# Tuning a minibinder against TsaE

The target is TsaE, a tRNA threonylcarbamoyladenosine biosynthesis protein from a gammaproteobacterium. Its site spans strands, helices and loops, mixing hydrophobic and charged side chains.

Target sequence: MTPGLQDRAAVFCARSVDGLTALGRTLGGALQEAVAGSPFLLLALDGELGAGKTTLAAATLAALGVRSRVTSPTYGLVHAHSFAIGGTGRKVEALHVDLYRLRHLAELDELGLEDGIQSTPAAASQVLLVEWFENARGRLGPPDLACRLKHAKRGRLVNLRAHSTPGARILRLLRGTAHSELQLLSE

Starting 68-residue minibinder: SRSLVDQVLKIMKFFEKRAFGPRGADFMEILFEIFVRRLRENGVSPEEIEELKQKFAEMLKKVKKRIQ

A model of the two together, with the target as the first chain:
């Protein structure tokens, strides 16, 4: 059965960084499940500067299995992470890309690609996590899951929209996130 | 400058090696268009840009063959 319309959209209010981190942890866990059935997943992270895109990305990647420090690229366009999911041993490559930094090409002289990316890893699944995806809208087609963050009086609004069956399954799991600083506003 | 062109080429080769299926090819095209615009704004010569476009066209052919 294809999920209904409510499985395609959700809005959360994250009242603190802890609430946003809890959402990211659930998203990372959901991605661990989703990569088993989907060799490629595209996640879009959009929103105002400082709205929490990098915080959400960091929590998500950590829960997915990335062990290195995850920050917004200070000196890089692309951060590539290769790892195996605990429990299953499934090899995953996660690419974290910030399209906003492309607008400042003169700063690309400071770019570094991570060492050890000379060849394509033997990954079974790939996750592409793109900040500022709106710069690519209309050309890439819809992401499996889109996250749009906005500042709000009491934290951040996180608008989630699924555009694929894997995206809808991820979103269903996200709706079950329970944390005192995170509230589902789907009504 | 030449260092900016070399950096763009390095980034495009990184994505070429990581074929993401049809969506990967589309993503590479978007990135390349953005980079070409920025290279022009930074005074890179039309001749250097045309050489880069030819190299990119070869990369894109490789990616498209892999996903067929």
């Amino acid at each position: 059965m294809t999920p209904g319309l409510q499985d395609r959209a959700a809005v959360f209010c994250a009242r603190s960084v802890d609430g946003l981190t809890a959402l990211g942890r659930t998203l990372g866990g959901a991605l661990q499940e989703a990569v088993a059935g989907s060799p490629f997943l595209l996640l879009a992270l959009d929103g105002e500067l400082g709205a929490g895109k990098t915080t959400l990305a960091a929590a998500t990647l950590a829960a997915l299995g990335v062990r290195s420090r995850v920050t917004s690229p200070t000196y890089g366009l692309v951060h590539a992470h290769s790892f195996a999911i605990g429990g299953t041993g499934r090899k995953v490559e996660a690419l974290h890309v910030d399209l906003y930094r492309l607008r400042h090409l003169a700063e690309l002289d400071e770019l570094g690609l991570e060492d050890g990316i000379q060849s394509t890893p033997a990954a079974a699944s790939q996750v592409l996590l793109v900040e500022w995806f709106e710069n690519a809208r209309g050309r890439l087609g819809p992401p499996d899951l889109a996250c749009r963050l906005k500042h709000a009086k009491r934290g951040r609004l996180v608008n989630l929209r699924a555009h694929s069956t894997p995206g809808a399954r991820i979103l269903r799991l996200l709706r079950g996130t329970a944390h005192s600083e995170l509230q589902l506003l789907s009504e | 400058s030449r260092s900016l062109v070399d950096q763009v080429l390095k980034i495009m080769k990184f994505f070429e090696k990581r074929a993401f299926g049809p969506r990967g090819a589309d993503f590479m095209e978007i990135l390349f268009e953005i980079f070409v615009r920025r290279l022009r704004e930074n005074g890179v010569s039309p001749e250097e840009i045309e050489e880069l476009k030819q190299k990119f066209a070869e990369m894109l052919k490789k990616v498209k063959k892999r996903i067929q």

The binder meets the site with two helices and their connecting loop. All structures and effects here come from comparing computed models, and none is measured. Each candidate is compared with the parent sequence, the best design up to that point.

## 1. Does p.Phe27Arg weaken or strengthen predicted binding?

It weakens predicted binding greatly. Phe27, in the binder's second helix, rests against target Val97, Leu99 and Leu140. With arginine, the binder cannot be placed reliably, probably because this hydrophobic patch offers a charge no partner.

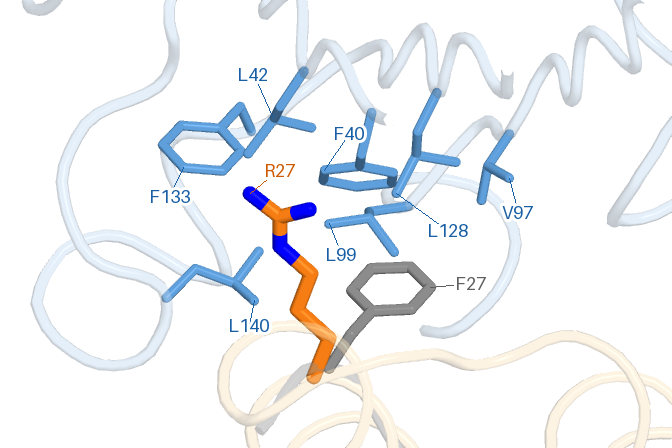
The p.Phe27Arg variant is overlaid on the parent's pose, with the old side chain gray, the new one orange, and target residues including Val97, Leu99 and Leu140 blue. Only one of the repeated predictions is pictured each time, with dashes for its possible hydrogen bonds; the text goes by what most predictions agree on, which may be fewer bonds.

## 2. Does the p.Phe20Glu variant lose modelled affinity?

Yes, modelled affinity falls. The binder's loop residue Phe20 lies against target Phe40, Leu95 and Gln126, whereas the glutamate variant has no dependable pose. A negative charge may be unwelcome here, though no contacts are available to confirm it.

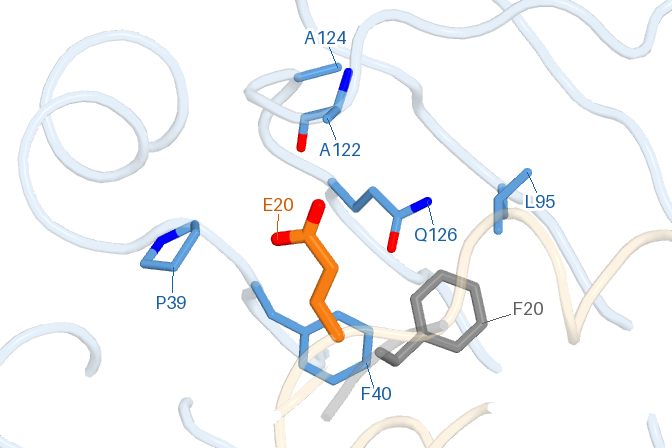
The p.Phe20Glu substitution is shown with target Phe40, Leu95 and Gln126.

## 3. Does p.Phe27Tyr confer improved recognition in the model?

No, predicted recognition worsens. Tyrosine adds only a hydroxyl to the ring facing target Val97, Leu99 and Leu140, yet the pose becomes uncertain. Together with the arginine result, this suggests a patch that tolerates polar groups poorly.

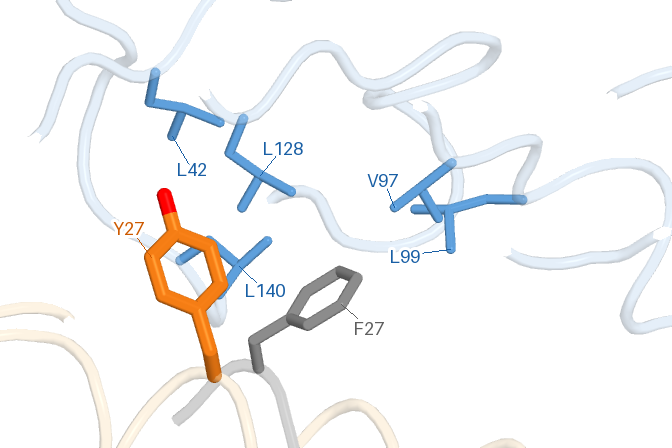
The p.Phe27Tyr substitution is shown with target Val97, Leu99 and Leu140.

## 4. Is p.Phe20Tyr expected to weaken or strengthen binding?

Neither; predicted binding is about steady, and the parent stays. Tyrosine keeps the contacts with target Phe40 and Gln126 but loses Leu95. This loop position seems more accepting of a hydroxyl than binder position 27.

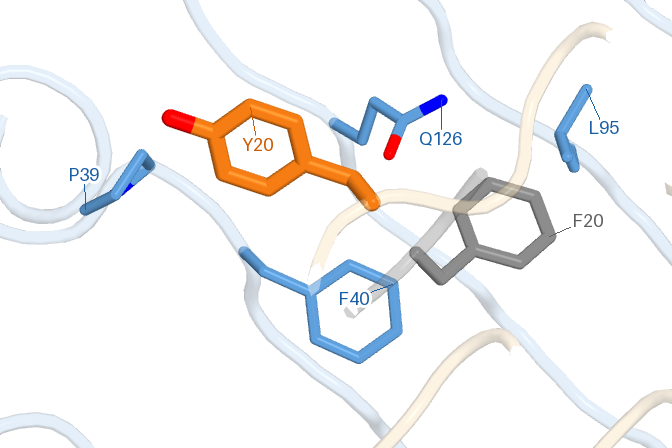
The p.Phe20Tyr substitution is shown with target Phe40, Leu95 and Gln126.

## 5. Does the p.Phe20Arg variant lose computed affinity?

No, computed affinity is roughly preserved, and the parent is kept. Arginine leaves target Phe40 and Leu95, stays against Gln126 and hydrogen-bonds to the Ala123 backbone. A ring thus appears dispensable, which points to charge as the trouble with glutamate.

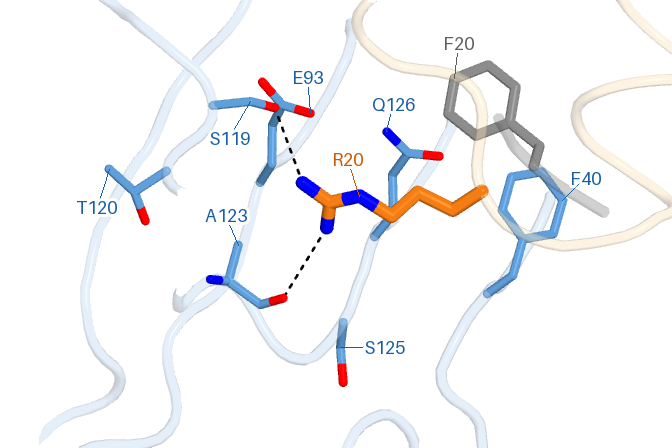
The p.Phe20Arg substitution is shown with target Phe40, Ala123 and Gln126.

## 6. Does p.Gly21His improve predicted recognition?

Yes, predicted recognition improves greatly, and this candidate becomes the parent sequence. Gly21, in the binder's loop, has no consistent contact, while histidine settles against target Phe40. Binder Phe20 gives up its contacts with target Phe40, Leu95 and Gln126, so the new ring may be a better way to anchor the loop.

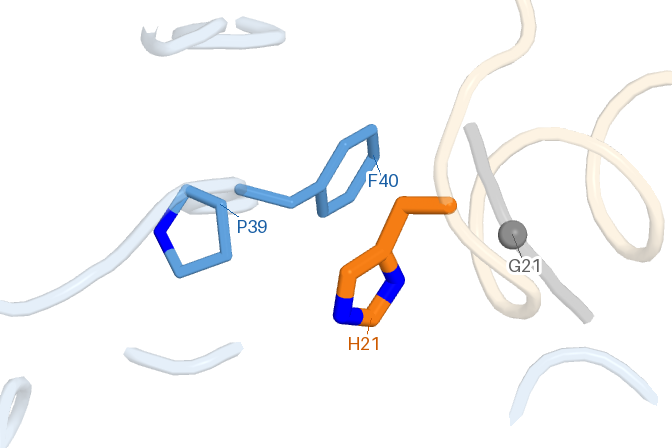
The p.Gly21His substitution is shown with target Pro39 and Phe40.

## 7. Does p.Glu33Val weaken or strengthen modelled binding?

It weakens modelled binding. Glu33, in the binder's second helix, forms a salt bridge with target Arg139. Valine is short and uncharged and only grazes that arginine, so the lost charge pair is the likely cost.

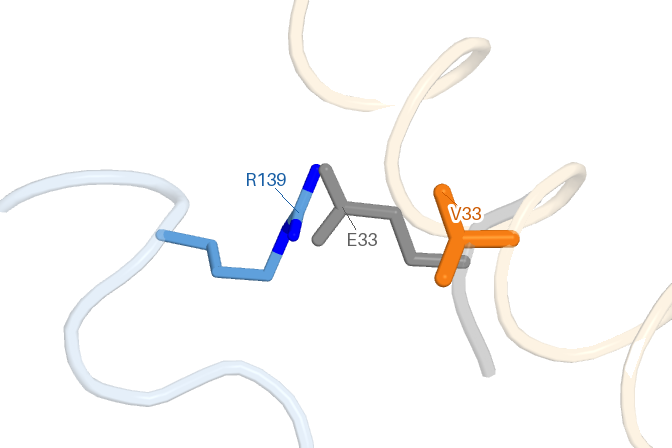
The p.Glu33Val substitution is shown with target Arg139.

## 8. Does a variant with p.Asp26Lys, p.Ile30Phe and p.Phe35Ser lose predicted affinity?

No, it gains predicted affinity, and all three second-helix substitutions are carried forward. Lys26 lies against target Leu140, which aspartate only brushed. Phe30 keeps isoleucine's contacts with target Ala136, Arg139 and Leu140 and adds Leu99. Ser35 largely abandons phenylalanine's hold on target Leu102 and Leu105. Elsewhere, binder His21 reaches target Pro39. Fuller coverage around Leu140 may outweigh the lost ring, but no single substitution can be credited.

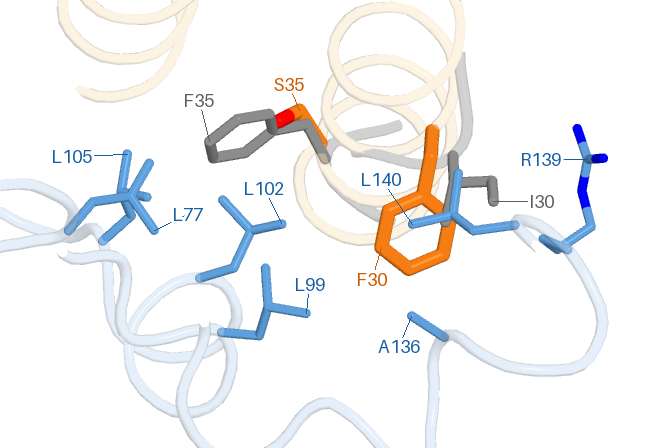
The p.Ile30Phe and p.Phe35Ser substitutions are shown with target Leu99, Leu102, Leu105 and Leu140.

## 9. Does p.Phe14Leu improve recognition in the model?

No, predicted recognition declines. Phe14, in the binder's first helix, spans target Val78, Ala80 and Leu95, while leucine reaches only Val78. Binder Phe15 and Arg18 pick up the vacated contacts, but apparently cannot replace the broad ring.

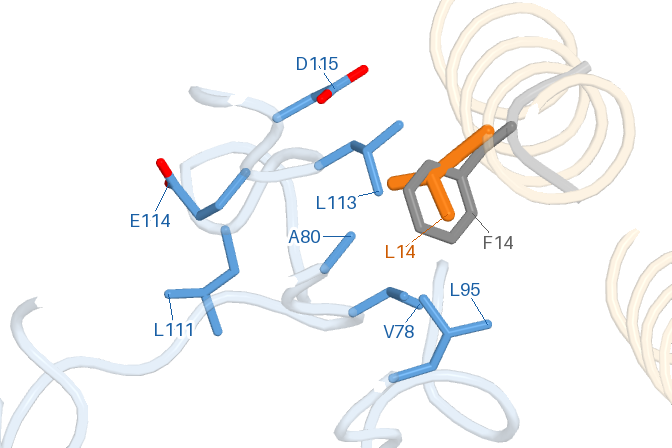
The p.Phe14Leu substitution is shown with target Val78, Ala80 and Leu95.

## 10. Do p.Leu4Glu, p.Gly24Phe and p.Lys26Tyr together weaken or strengthen predicted binding?

They weaken predicted binding. In the first helix, Glu4 loses leucine's contact with target Leu105. In the second, Phe24 reaches target Phe40, Leu95 and Gln126, where glycine only skimmed Phe40, and Tyr26 loosens lysine's contact with target Leu140. The whole pose shifts, and binder His21 leaves target Pro39. The added bulk may displace the binder, but the three effects cannot be separated.

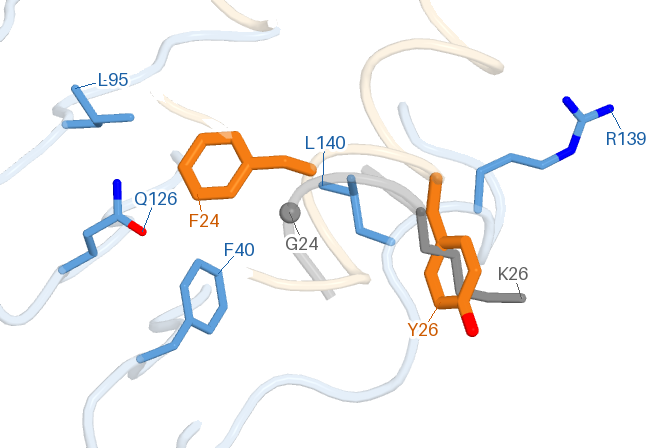
The p.Gly24Phe and p.Lys26Tyr substitutions are shown with target Phe40, Leu95, Gln126 and Leu140.

## 11. Does the p.His21Asp variant lose modelled affinity?

Yes, modelled affinity drops sharply. Aspartate in the binder's loop still touches target Phe40 but loses Pro39. That alone hardly explains so large a fall; a small, charged group is probably a poor stand-in for a ring on this nonpolar surface.

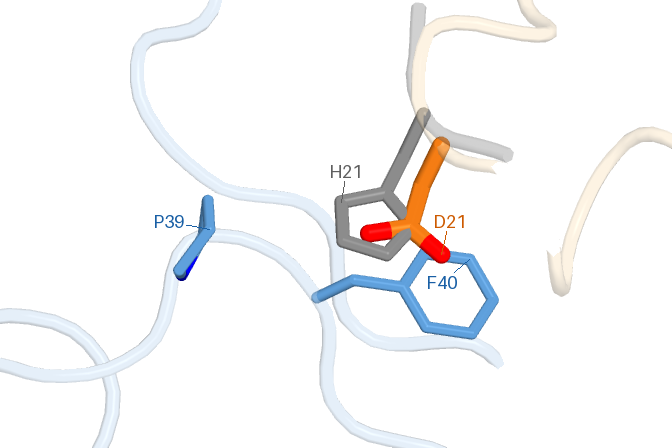
The p.His21Asp substitution is shown with target Pro39 and Phe40.

## 12. Does p.Gln7Met confer better computed recognition?

Yes, computed recognition improves, making this candidate the parent sequence. Gln7, in the binder's first helix, scarcely meets target Leu105 and Leu108. Methionine, flexible and nonpolar, fits against target Leu108 and Glu110. Binder Lys10 also gains a salt bridge to target Glu110, and Lys13 reaches target Ile117, suggesting a better-seated helix.

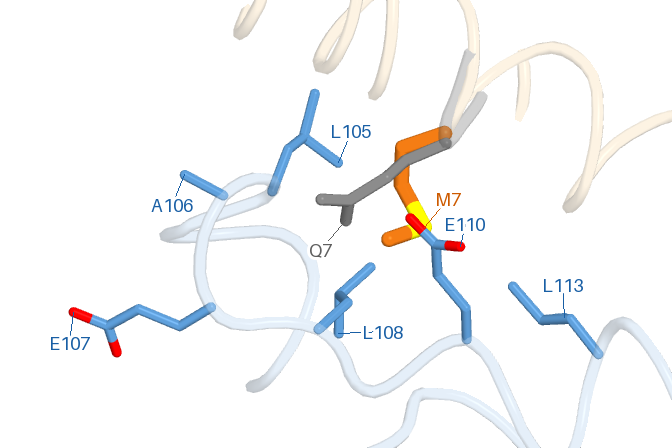
The p.Gln7Met substitution is shown with target Leu105, Leu108 and Glu110.

## 13. Is p.Glu33Lys expected to weaken or strengthen binding?

It is expected to weaken binding. Lysine removes the second helix's Glu33 salt bridge to target Arg139 and makes little contact in its place. Both valine and lysine give up the negative charge, so that charge is probably what matters.

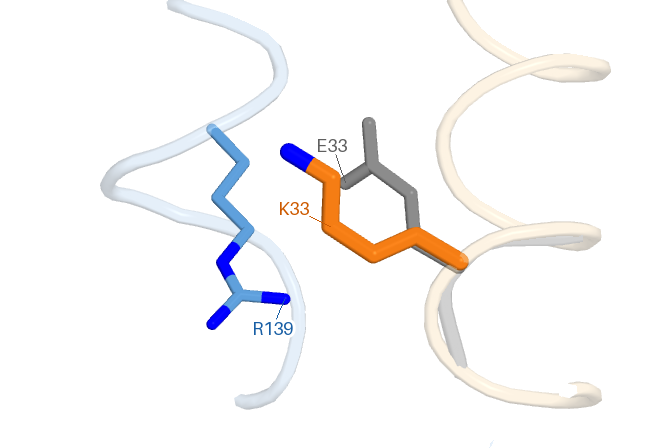
The p.Glu33Lys substitution is shown with target Arg139.

## 14. Does the p.Arg23Trp variant lose predicted affinity?

Yes, predicted affinity is lost. Arg23, early in the binder's second helix, touches target Phe40 and forms a salt bridge with Asp144. Tryptophan contacts target Phe40, Leu42, Leu128 and Leu140 and hydrogen-bonds to the Leu140 backbone. However, the salt bridge disappears, and binder His21 and Lys26 lose target Pro39 and Leu140, respectively. The extra packing seems not to repay these losses.

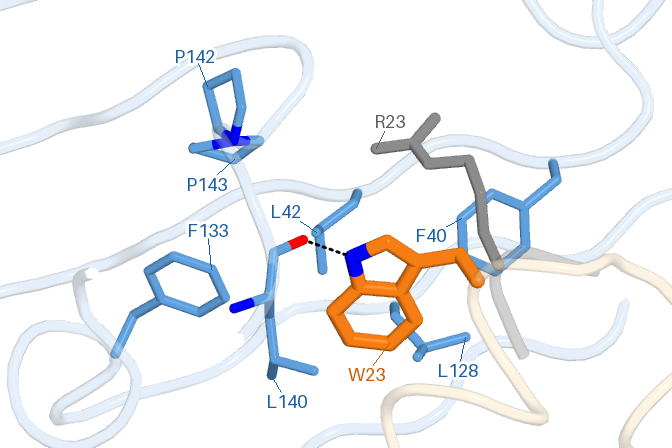
The p.Arg23Trp substitution is shown with target Phe40, Leu42, Leu128 and Leu140.

## 15. Do p.Phe20Val, p.Arg23Glu and p.Arg38Trp together improve modelled recognition?

No, modelled recognition is far worse. Val20 in the loop remains as peripheral as phenylalanine was. Glu23 breaks the salt bridge with target Asp144, plausibly replacing attraction with repulsion. Further along the second helix, Trp38 moves its backbone hydrogen bond from target Leu102 to Arg103, and packs against Leu105 and Ala106 where arginine covered Leu102, Arg103 and Leu105. Binder Met7 also leaves target Leu108 and Glu110. The charge reversal is a suspect, but it is not tested alone.

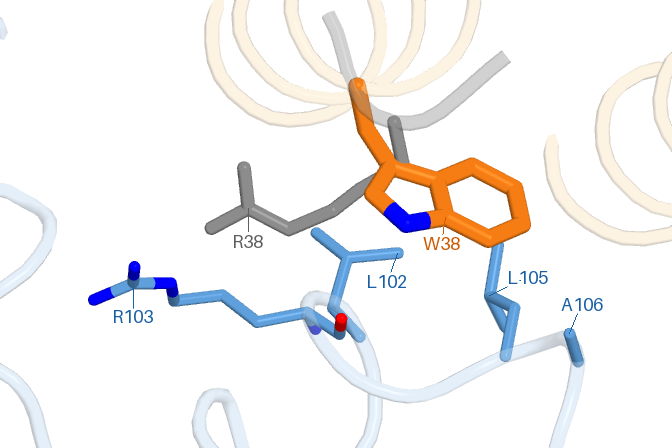
The p.Arg38Trp substitution is shown with target Leu102, Arg103, Leu105 and Ala106.

## 16. Does p.Phe14Val weaken or strengthen computed binding?

It weakens computed binding. In this parent, the first helix's Phe14 covers target Val78, Ala80, Leu95, Leu113 and Gly116, and valine keeps only Val78. Binder Lys13 and Lys17 also lose their hold on target Ile117. As with leucine, being hydrophobic seems insufficient without the ring's reach.

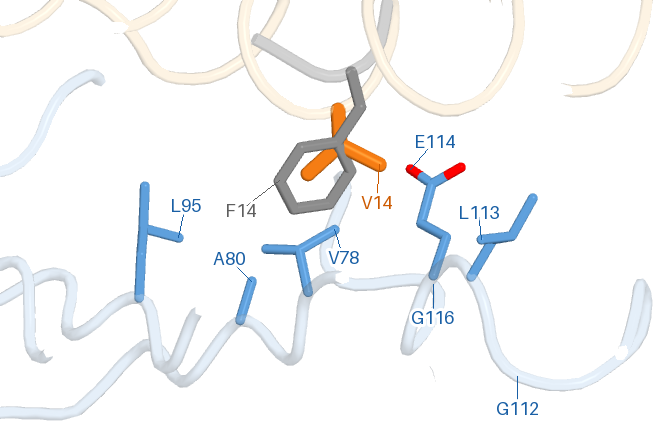
The p.Phe14Val substitution is shown with target Val78, Ala80, Leu95, Leu113 and Gly116.

## 17. Does the p.Phe30Met variant lose predicted affinity?

No, predicted affinity is about the same, and the parent stays. Methionine in the second helix retains phenylalanine's contacts with target Leu99, Ala136, Arg139 and Leu140. This position appears to need nonpolar reach more than aromatic character.

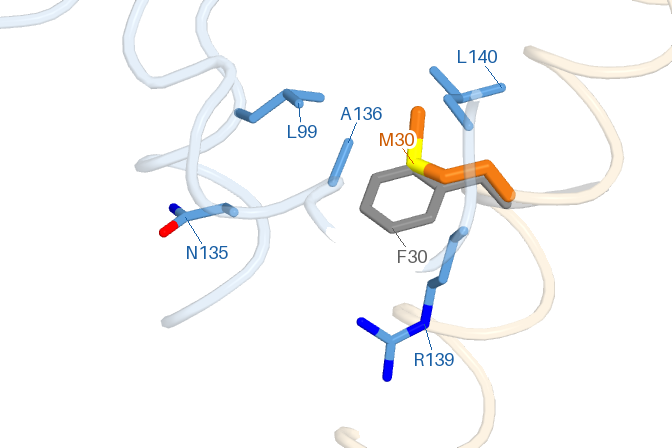
The p.Phe30Met substitution is shown with target Leu99, Ala136, Arg139 and Leu140.

## Which design comes out best?

Candidate 12 does, carrying p.Gln7Met, p.Gly21His, p.Asp26Lys, p.Ile30Phe and p.Phe35Ser. It is predicted to bind far better than the starting design, with a confidently modelled interface.

Final sequence: SRSLVDMVLKIMKFFEKRAFHPRGAKFMEFLFEISVRRLRENGVSPEEIEELKQKFAEMLKKVKKRIQ

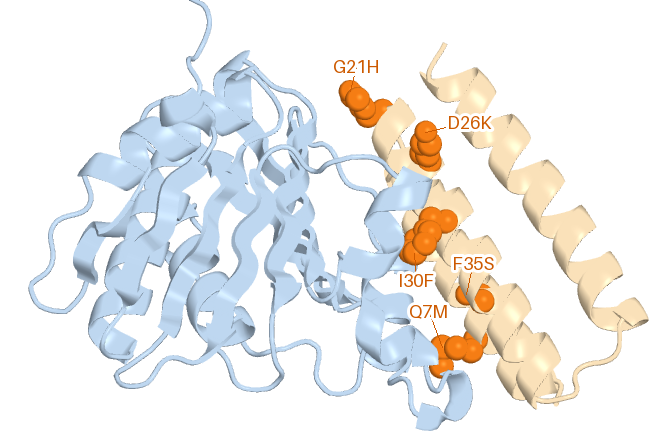
The final complex shows the target in pale blue, the binder in pale orange and the side chains that differ from the start as orange spheres.

## What does this target want from a binder?

The predictions favor a hydrophobic center, with binder Phe14 across target Val78, Ala80 and Leu95, and binder Phe27 against target Val97 and Leu140. Binder position 30 takes phenylalanine or methionine beside target Leu99. Histidine at binder position 21 suits target Pro39 and Phe40, and methionine at position 7 suits target Leu108. Around this center, the models favor paired charges: binder Glu33 with target Arg139, and probably binder Arg23 with target Asp144.

The predictions disfavor polar groups at binder position 27, smaller side chains at 14, acids at 20 or 21, and breaking either charge pair, even in exchange for more packing.